Interviewer: The target is a CdiI immunity protein domain-containing protein from Sphingobacteriaceae: MITIFYEHGNIDVSIWTDRLGALFLKYRTVEEAEAEFPRLVDDKKTAEGKVAIDEYIDGLEQFVKNWYEDRCDKYEFDTDQ

The starting nanobody, numbered sequentially along its chain, is: QVQLVESGGGLVQAGGSLRLSCAASGFTYGVWRMEWYRQAPGKEREIFAGSFNIGHGTRYADSVKGRFTISRDNAKNTVYLQMNSLKPEDTAVYYCNVRIHILGEGEPSYWGQGTQVTVSA

The predicted pose of the binder on its target:
Amino acid sequence: MITIFYEHGNIDVSIWTDRLGALFLKYRTVEEAEAEFPRLVDDKKTAEGKVAIDEYIDGLEQFVKNWYEDRCDKYEFDTDQ
Amino acid sequence: QVQLVESGGGLVQAGGSLRLSCAASGFTYGVWRMEWYRQAPGKEREIFAGSFNIGHGTRYADSVKGRFTISRDNAKNTVYLQMNSLKPEDTAVYYCNVRIHILGEGEPSYWGQGTQVTVSA
Repeated sequence: MITIFYEHGNIDVSIWTDRLGALFLKYRTVEEAEAEFPRLVDDKKTAEGKVAIDEYIDGLEQFVKNWYEDRCDKYEFDTDQ
Repeated sequence: QVQLVESGGGLVQAGGSLRLSCAASGFTYGVWRMEWYRQAPGKEREIFAGSFNIGHGTRYADSVKGRFTISRDNAKNTVYLQMNSLKPEDTAVYYCNVRIHILGEGEPSYWGQGTQVTVSA
């Protein structure tokens, strides 16, 4: 489960959730009024701050993109049709 | 710890059906995909089907399209492979593989132990 915790007045969370939504990802957002910077939690891993969150989402986008570029018909190993 | 357990293999006559299960446990990461591989005697292990845990559809090799179907039970964290119209050339050890996107670790993969499927003429 992906959860984004963000501080009051954060302007990046809507961008991150748009990117996650475009990937059909399930996520939650939680505002933490006293937080100084955002974090993204996925199971046992945490990306702290804007740069780490951007990099995490970049990796997700690439993981999904590789699936579409490596279509199952590309995985065909039999020579017959 | 990530663990995968395949089950549902066995002996079946040509034209028959089997349903394989792959039960996954030990993680709650948000994005992962399950891939089905098989290895026939004397051949290399080959991918033939896969799907994400999220809404990116299901993919099949041409050799199994229309005969094999992936389904998912999210409550049990289990993926099923329905195999219909089985042929002797489907005889193989069937493996599930899970590839997980993990921050700082890339996309590691995990294998089950395999389940034998034998299709007699």

Where does it sit?

Designer: Across a largely hydrophobic helical face, including target Y56, L60, F63, V64 and W67, which all three CDRs touch. CDR1 also reaches target M1, D42 and D43, and CDR3 reaches the strand from K45 to A47. All structures and outcomes here are model predictions, and none has been checked by experiment.

Interviewer: What does H101Q do in CDR3?

Designer: It underperforms badly in silico. Histidine lies against target Y56, G59, L60 and F63, while glutamine keeps only L60 and F63. Binder H56 also loses its packing on target L23. A flat ring probably covers this helix better than a flexible amide.

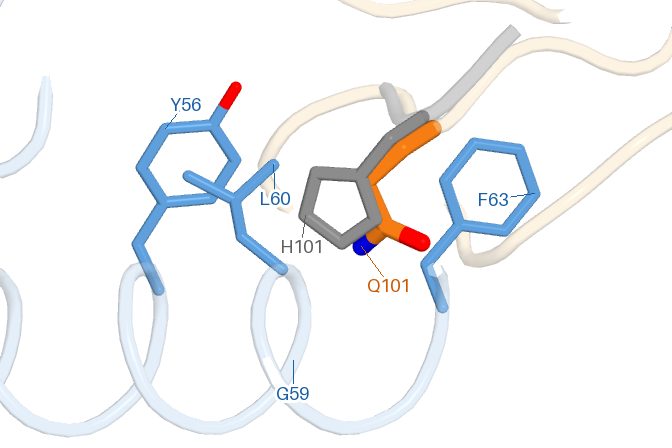
H101Q beside target Y56, G59, L60 and F63, with the old side chain gray, the new one orange and the target blue. Dashes in these pictures mark polar contacts in a single prediction; the discussion ignores those that don't recur across predictions.

Interviewer: And Y29Q, in CDR1?

Designer: This mutant falls far short of the starting design. Tyrosine rests on target D42 and D43, glutamine on D43 alone. Backbone hydrogen bonds disappear too, from binder T28 to target M1 and D43 and from binder G30 to target D42, suggesting that tyrosine holds the loop in position.

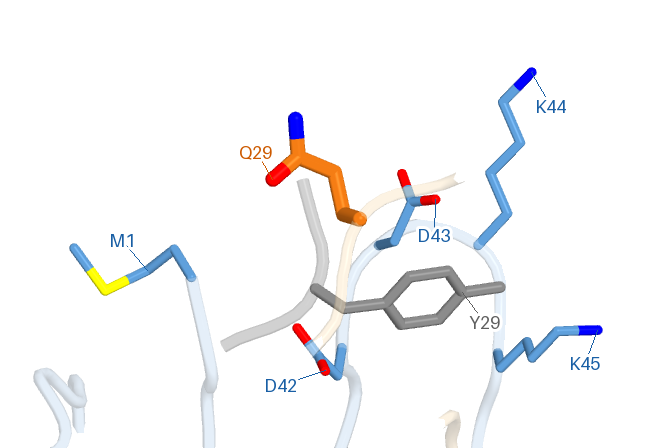
Y29Q with target M1, D42 and D43.

Interviewer: What about G30K in CDR1, with H101S and I102P in CDR3?

Designer: They underperform severely, and no reliable pose emerges. Originally, G30 bonds through its backbone to target D42, H101 covers the helix and I102 touches target K45. Any of the three mutations could be responsible.

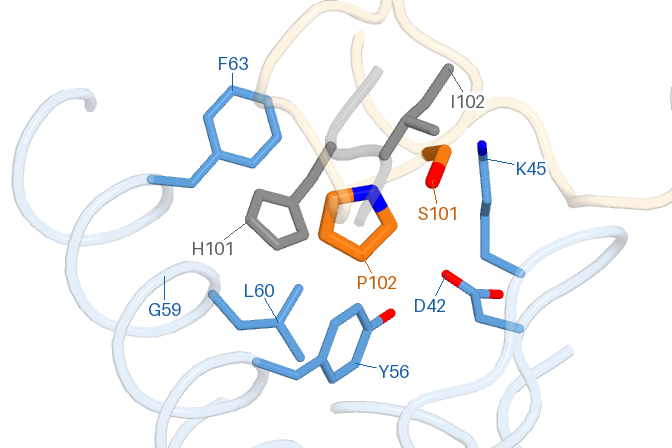
H101S and I102P near target K45, Y56 and F63, with the mutant overlaid on the earlier pose.

Interviewer: How does R99L fare in CDR3?

Designer: It underperforms by a wide margin. Both arginine and leucine touch target F63, so the contacts leave this unexplained.

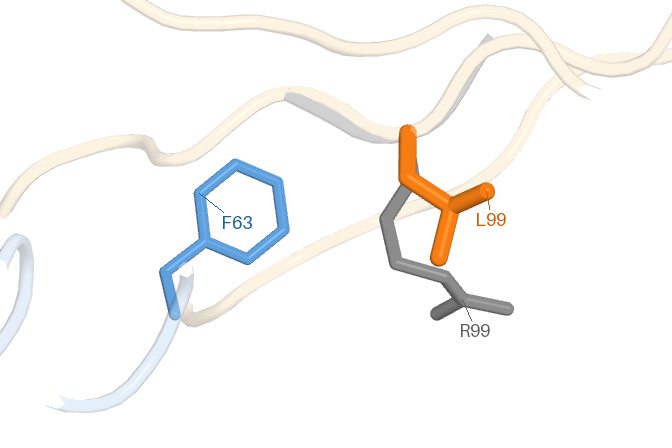
R99L beside target F63.

Interviewer: And I102S alone?

Designer: It underperforms heavily, leaving the pose uncertain. Isoleucine lies against target K45, whose side chain is hydrocarbon up to its charged tip. Small, polar serine may offer too little surface there, or may support CDR3 poorly.

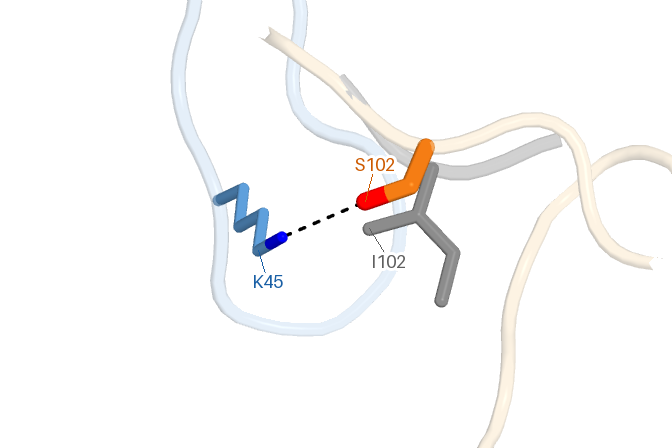
I102S beside target K45.

Interviewer: Back in CDR1, what does Y29I do?

Designer: The mutant greatly underperforms, again without a dependable pose. Hydrophobicity alone appears insufficient to replace the tyrosine ring against target D42 and D43.

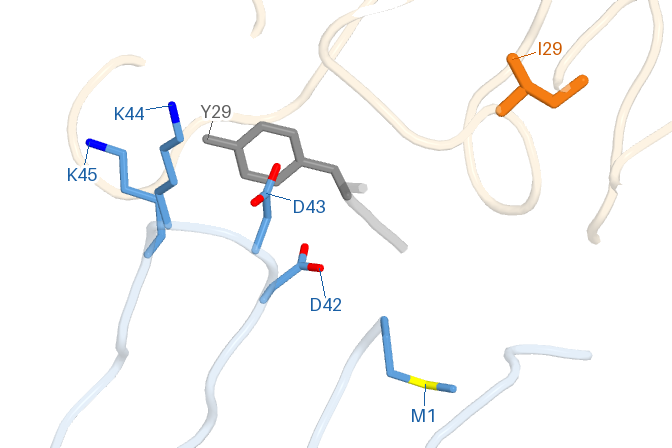
Y29I near target D42 and D43, with the mutant overlaid on the earlier pose.

Interviewer: What happens with framework I47L, F52V in CDR2 and H101Y?

Designer: The combination underperforms. L47 keeps target Y75 and adds a backbone hydrogen bond to it, and Y101 touches the same residues as histidine. But the small V52 keeps only target W67, giving up F63 and V64, and binder H56 loses target L23 and V64. Thinner CDR2 packing is a plausible cause, though no mutation is isolated.

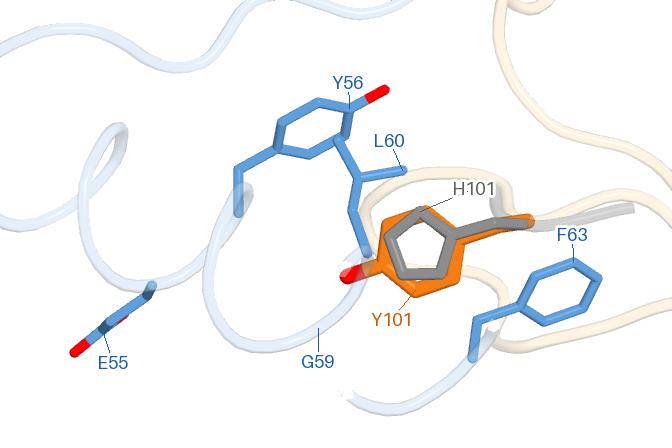
H101Y against target Y56, G59, L60 and F63.

Interviewer: And E46L, in the framework?

Designer: It underperforms sharply. Glutamate has no consistent target contact, whereas leucine touches target K74 and E76. The pose shifts, bringing binder I47 onto target W67. The added contacts may come at the expense of a better overall fit.

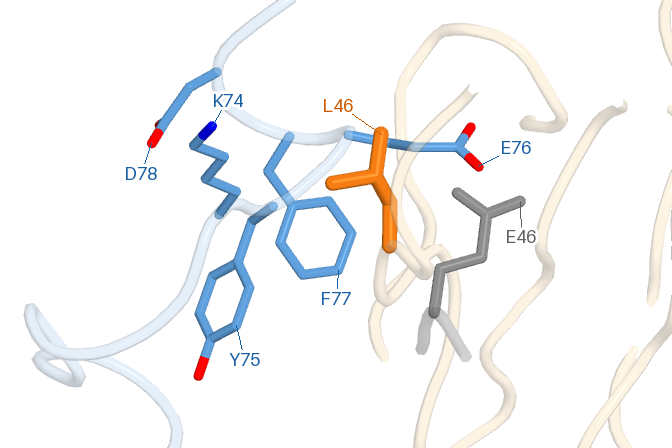
E46L beside target K74, Y75 and E76.

Interviewer: How about F52I, with L103N and E107Q in CDR3?

Designer: This mutant underperforms the starting design. I52 loses target F63, and polar N103 keeps target K45 and Y56 but loses T46 and A47. Q107 touches target F63 as glutamate does. Binder R33 gains a salt bridge to target D70, but binder E35 comes near that same negative charge, and binder H56 leaves target L23 and F24. The individual effects cannot be separated.

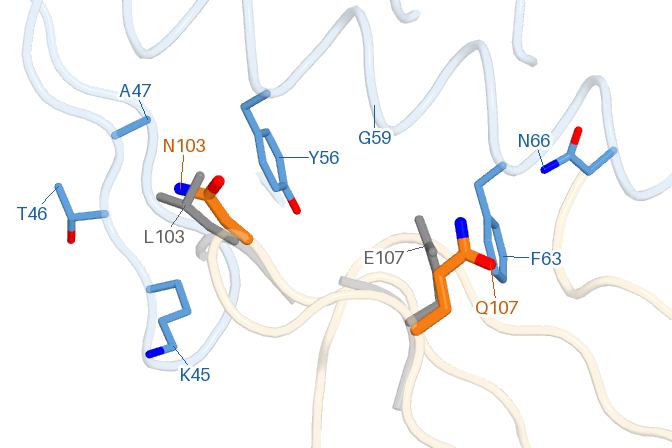
L103N and E107Q near target K45, A47, Y56 and F63.

Interviewer: And S51G in CDR2, with L103F and E107Q?

Designer: Together they outperform the starting design in silico, and this becomes the working design. Position 51 only grazes target W67 either way. F103 keeps target T46, A47 and Y56 and trades K45 for A52. Q107 stays on target F63, without the negative charge, and binder H101 gains a hydrogen bond to the backbone of target Y56. CDR3 may sit better, but the credit is shared.

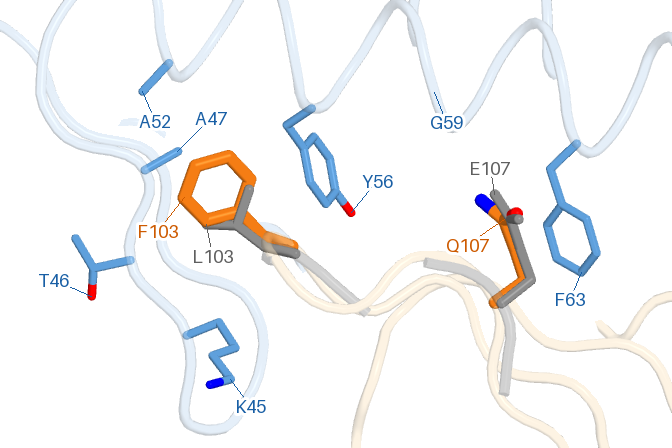
L103F and E107Q with target T46, A47, A52, Y56 and F63.

Interviewer: What do Y29D, G50K in CDR2 and I102D do to that design?

Designer: They underperform drastically, and the pose cannot be trusted. Aspartate replaces the ring beside the acidic target D42 and D43, which could repel it. Lysine adds bulk where glycine skims target W67, and another aspartate replaces the hydrophobic contact with target K45. All are suspects.

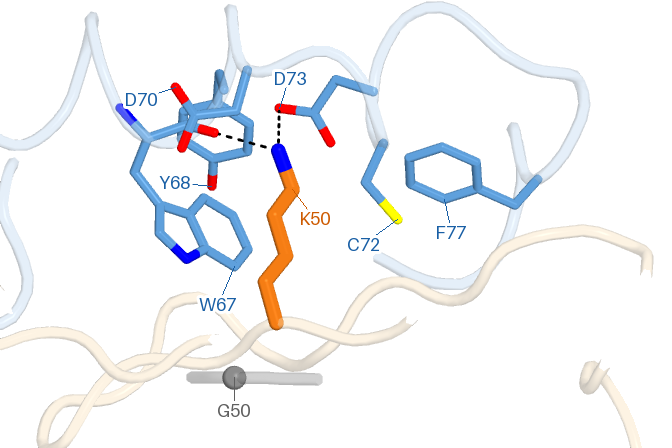
G50K near target W67, Y68 and D70.

Interviewer: What about Y29W and V31I in CDR1, with H101Y?

Designer: The mutant lands far below the working design. W29 loses target D42, and the backbone bonds of binder T28 and G30 vanish, as with glutamine. I31 keeps target L25 and F63 but loses L60. Y101 retains the helix packing but lacks the hydrogen bond to target Y56. Larger side chains do not help in this combination.

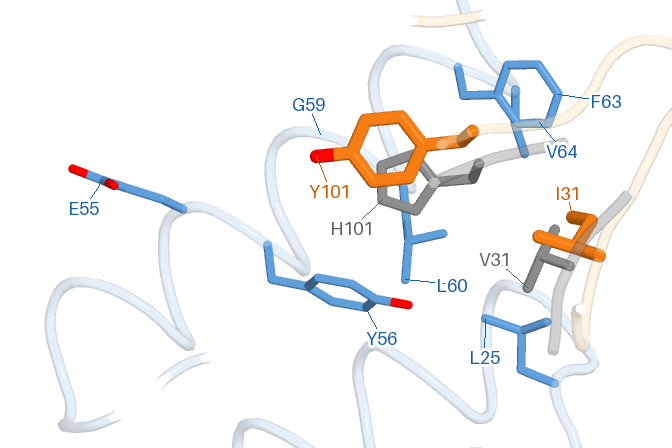
H101Y and V31I with target L25, Y56, L60 and F63.

Interviewer: And F103I alone?

Designer: It outperforms the working design and takes its place. Isoleucine gives up target A52 and regains K45, keeping T46, A47 and Y56. Binder E105 stops packing on target K45, while binder T58 gains a backbone hydrogen bond with target D78. The compact, branched side chain may fit better between strand and helix.

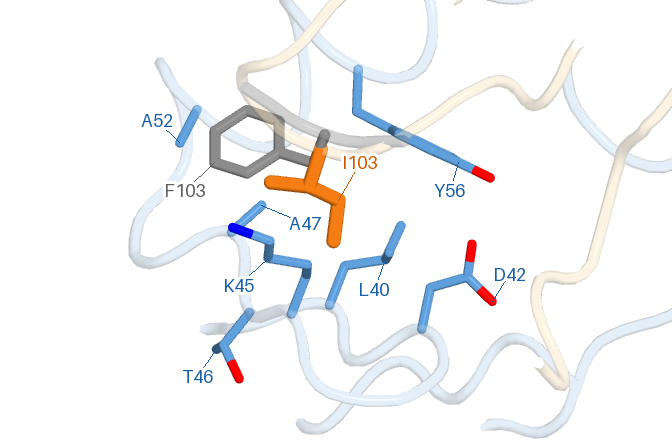
F103I among target K45, T46, A47, A52 and Y56.

Interviewer: How do framework F48V, H101L and I103L fare?

Designer: They underperform by a long way. Position 48 loses a faint contact with target Y75. L101 keeps target L60 and F63 but loses Y56 and G59, along with histidine's hydrogen bonds to the backbone of Y56 and L60. L103 touches the same residues as isoleucine, yet binder T58 loses target D78. Position 101 shows the clearest local loss, which need not make it the cause.

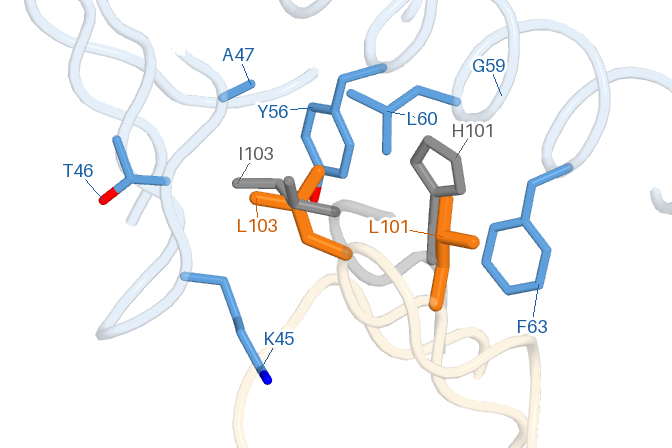
H101L and I103L with target K45, A47, Y56, L60 and F63.

Interviewer: And G30K, with I47N and F48D in the framework?

Designer: The set underperforms markedly, well below the working design. K30 loses the bond to target D42, and binder T28 loses its backbone bonds to target M1 and D43. N47 only brushes target K74 and Y75, where isoleucine packs on Y75, and D48 makes no lasting contact. Disturbing CDR1 and making the framework more polar could both contribute.

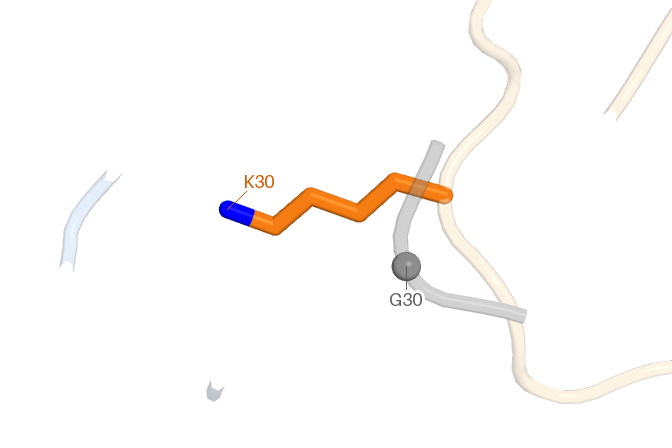
G30K, with the old binder overlaid on the new pose and no target residue near enough to draw.

Interviewer: What does I103L do by itself?

Designer: It underperforms strongly. Both isomers touch target K45, T46, A47 and Y56, so the local contacts do not explain the gap. Elsewhere, binder T58 loses its bond with target D78, and binder H101 its bond to target L60. Isoleucine's branch near the backbone may set the loop's shape. This mutation alone could account for the result with F48V and H101L.

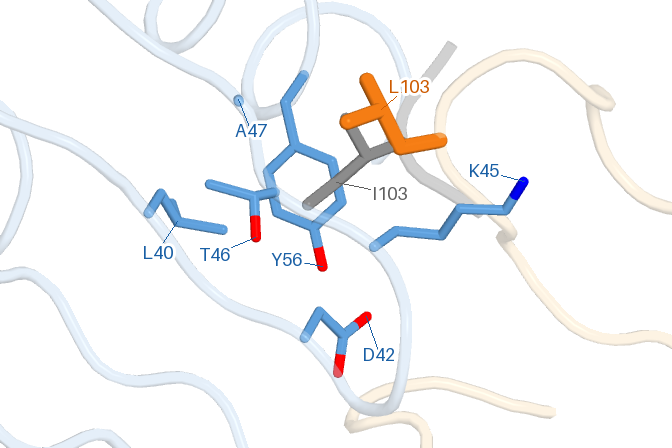
I103L among target K45, T46, A47 and Y56.

Interviewer: And I103L with G51I and Q107S?

Designer: That mutant also underperforms by a large margin. The mutated positions keep their partners: target W67 faintly for 51, the strand and Y56 for 103, and F63 for 107. Binder I47, H56 and R59 lose packing on target Y75, L23 and F77, respectively. With I103L present, little can be inferred about the other two.

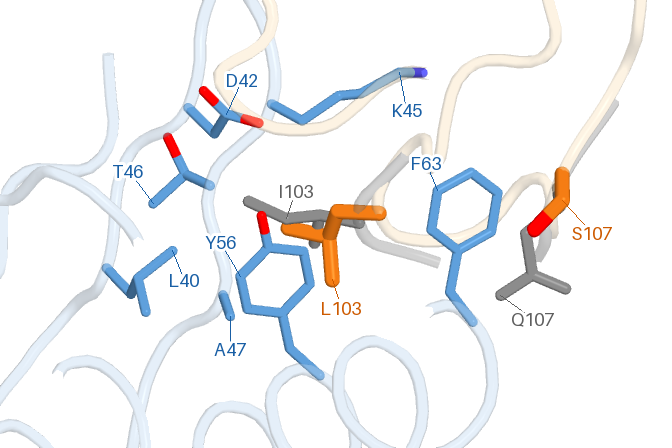
I103L and Q107S near target K45, A47, Y56 and F63.

Interviewer: What about Y29K, G30A and F52L?

Designer: They leave the mutant far behind the working design. K29 touches only target D43, despite a charge that suits the acidic patch. A30 touches target I2 in place of bonding to D42, and L52 keeps target V64 and W67 but loses F63. Binder T28 also loses target M1. These losses echo earlier mutants, though their shares are unknown.

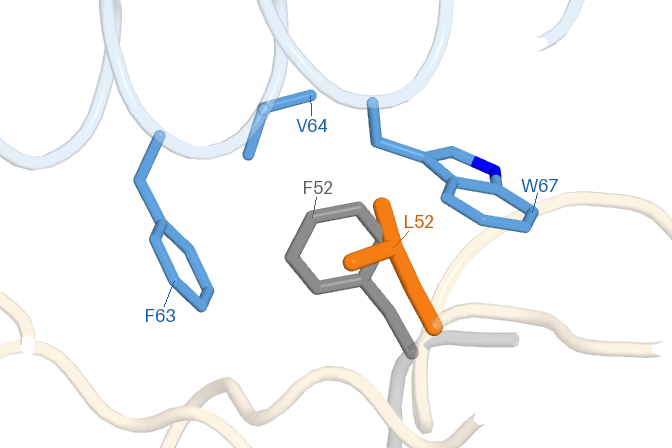
F52L against target F63, V64 and W67.

Interviewer: Which design is best overall?

Designer: The one carrying S51G, L103I and E107Q, which far outperforms the starting design in silico and has a confidently predicted interface. Its sequence is: QVQLVESGGGLVQAGGSLRLSCAASGFTYGVWRMEWYRQAPGKEREIFAGGFNIGHGTRYADSVKGRFTISRDNAKNTVYLQMNSLKPEDTAVYYCNVRIHIIGEGQPSYWGQGTQVTVSA

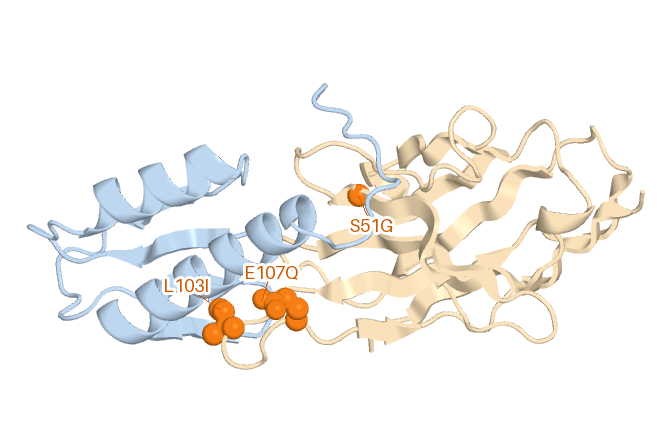
The final complex, with the target pale blue, the binder pale orange and side chains that differ from the start as orange spheres.

Interviewer: What does this target want from a binder?

Designer: The predictions favor close cover of its helical face. Binder V31, R33, F52, R99, H101 and Q107 surround target F63, with H101 providing both a flat ring and hydrogen bonds to the helix backbone. Along the target's K45 to A47 strand, they favor isoleucine at binder 102 and 103, with E105 forming a salt bridge to K45. In CDR1, they favor Y29 and G30 against target D42, with T28 bonded to target M1 and D43.

Binder H56 packs on target L23, F24, V64 and Y68. Binder I47, T58, R59, D62 and K65 hold the target's K74 to D78 loop through packing, backbone bonds and a salt bridge from K65 to E76. Apart from I47, these positions are not probed by mutation.

The predictions argue against replacing Y29, R99 or H101, against serine at 102, and against leucine at 46 or 103. Aliphatic residues at 52 and larger ones at 30 also look unfavorable, though only combinations support that. Shape seems to matter as much as chemical class, since even isomers touching the same residues can fare very differently.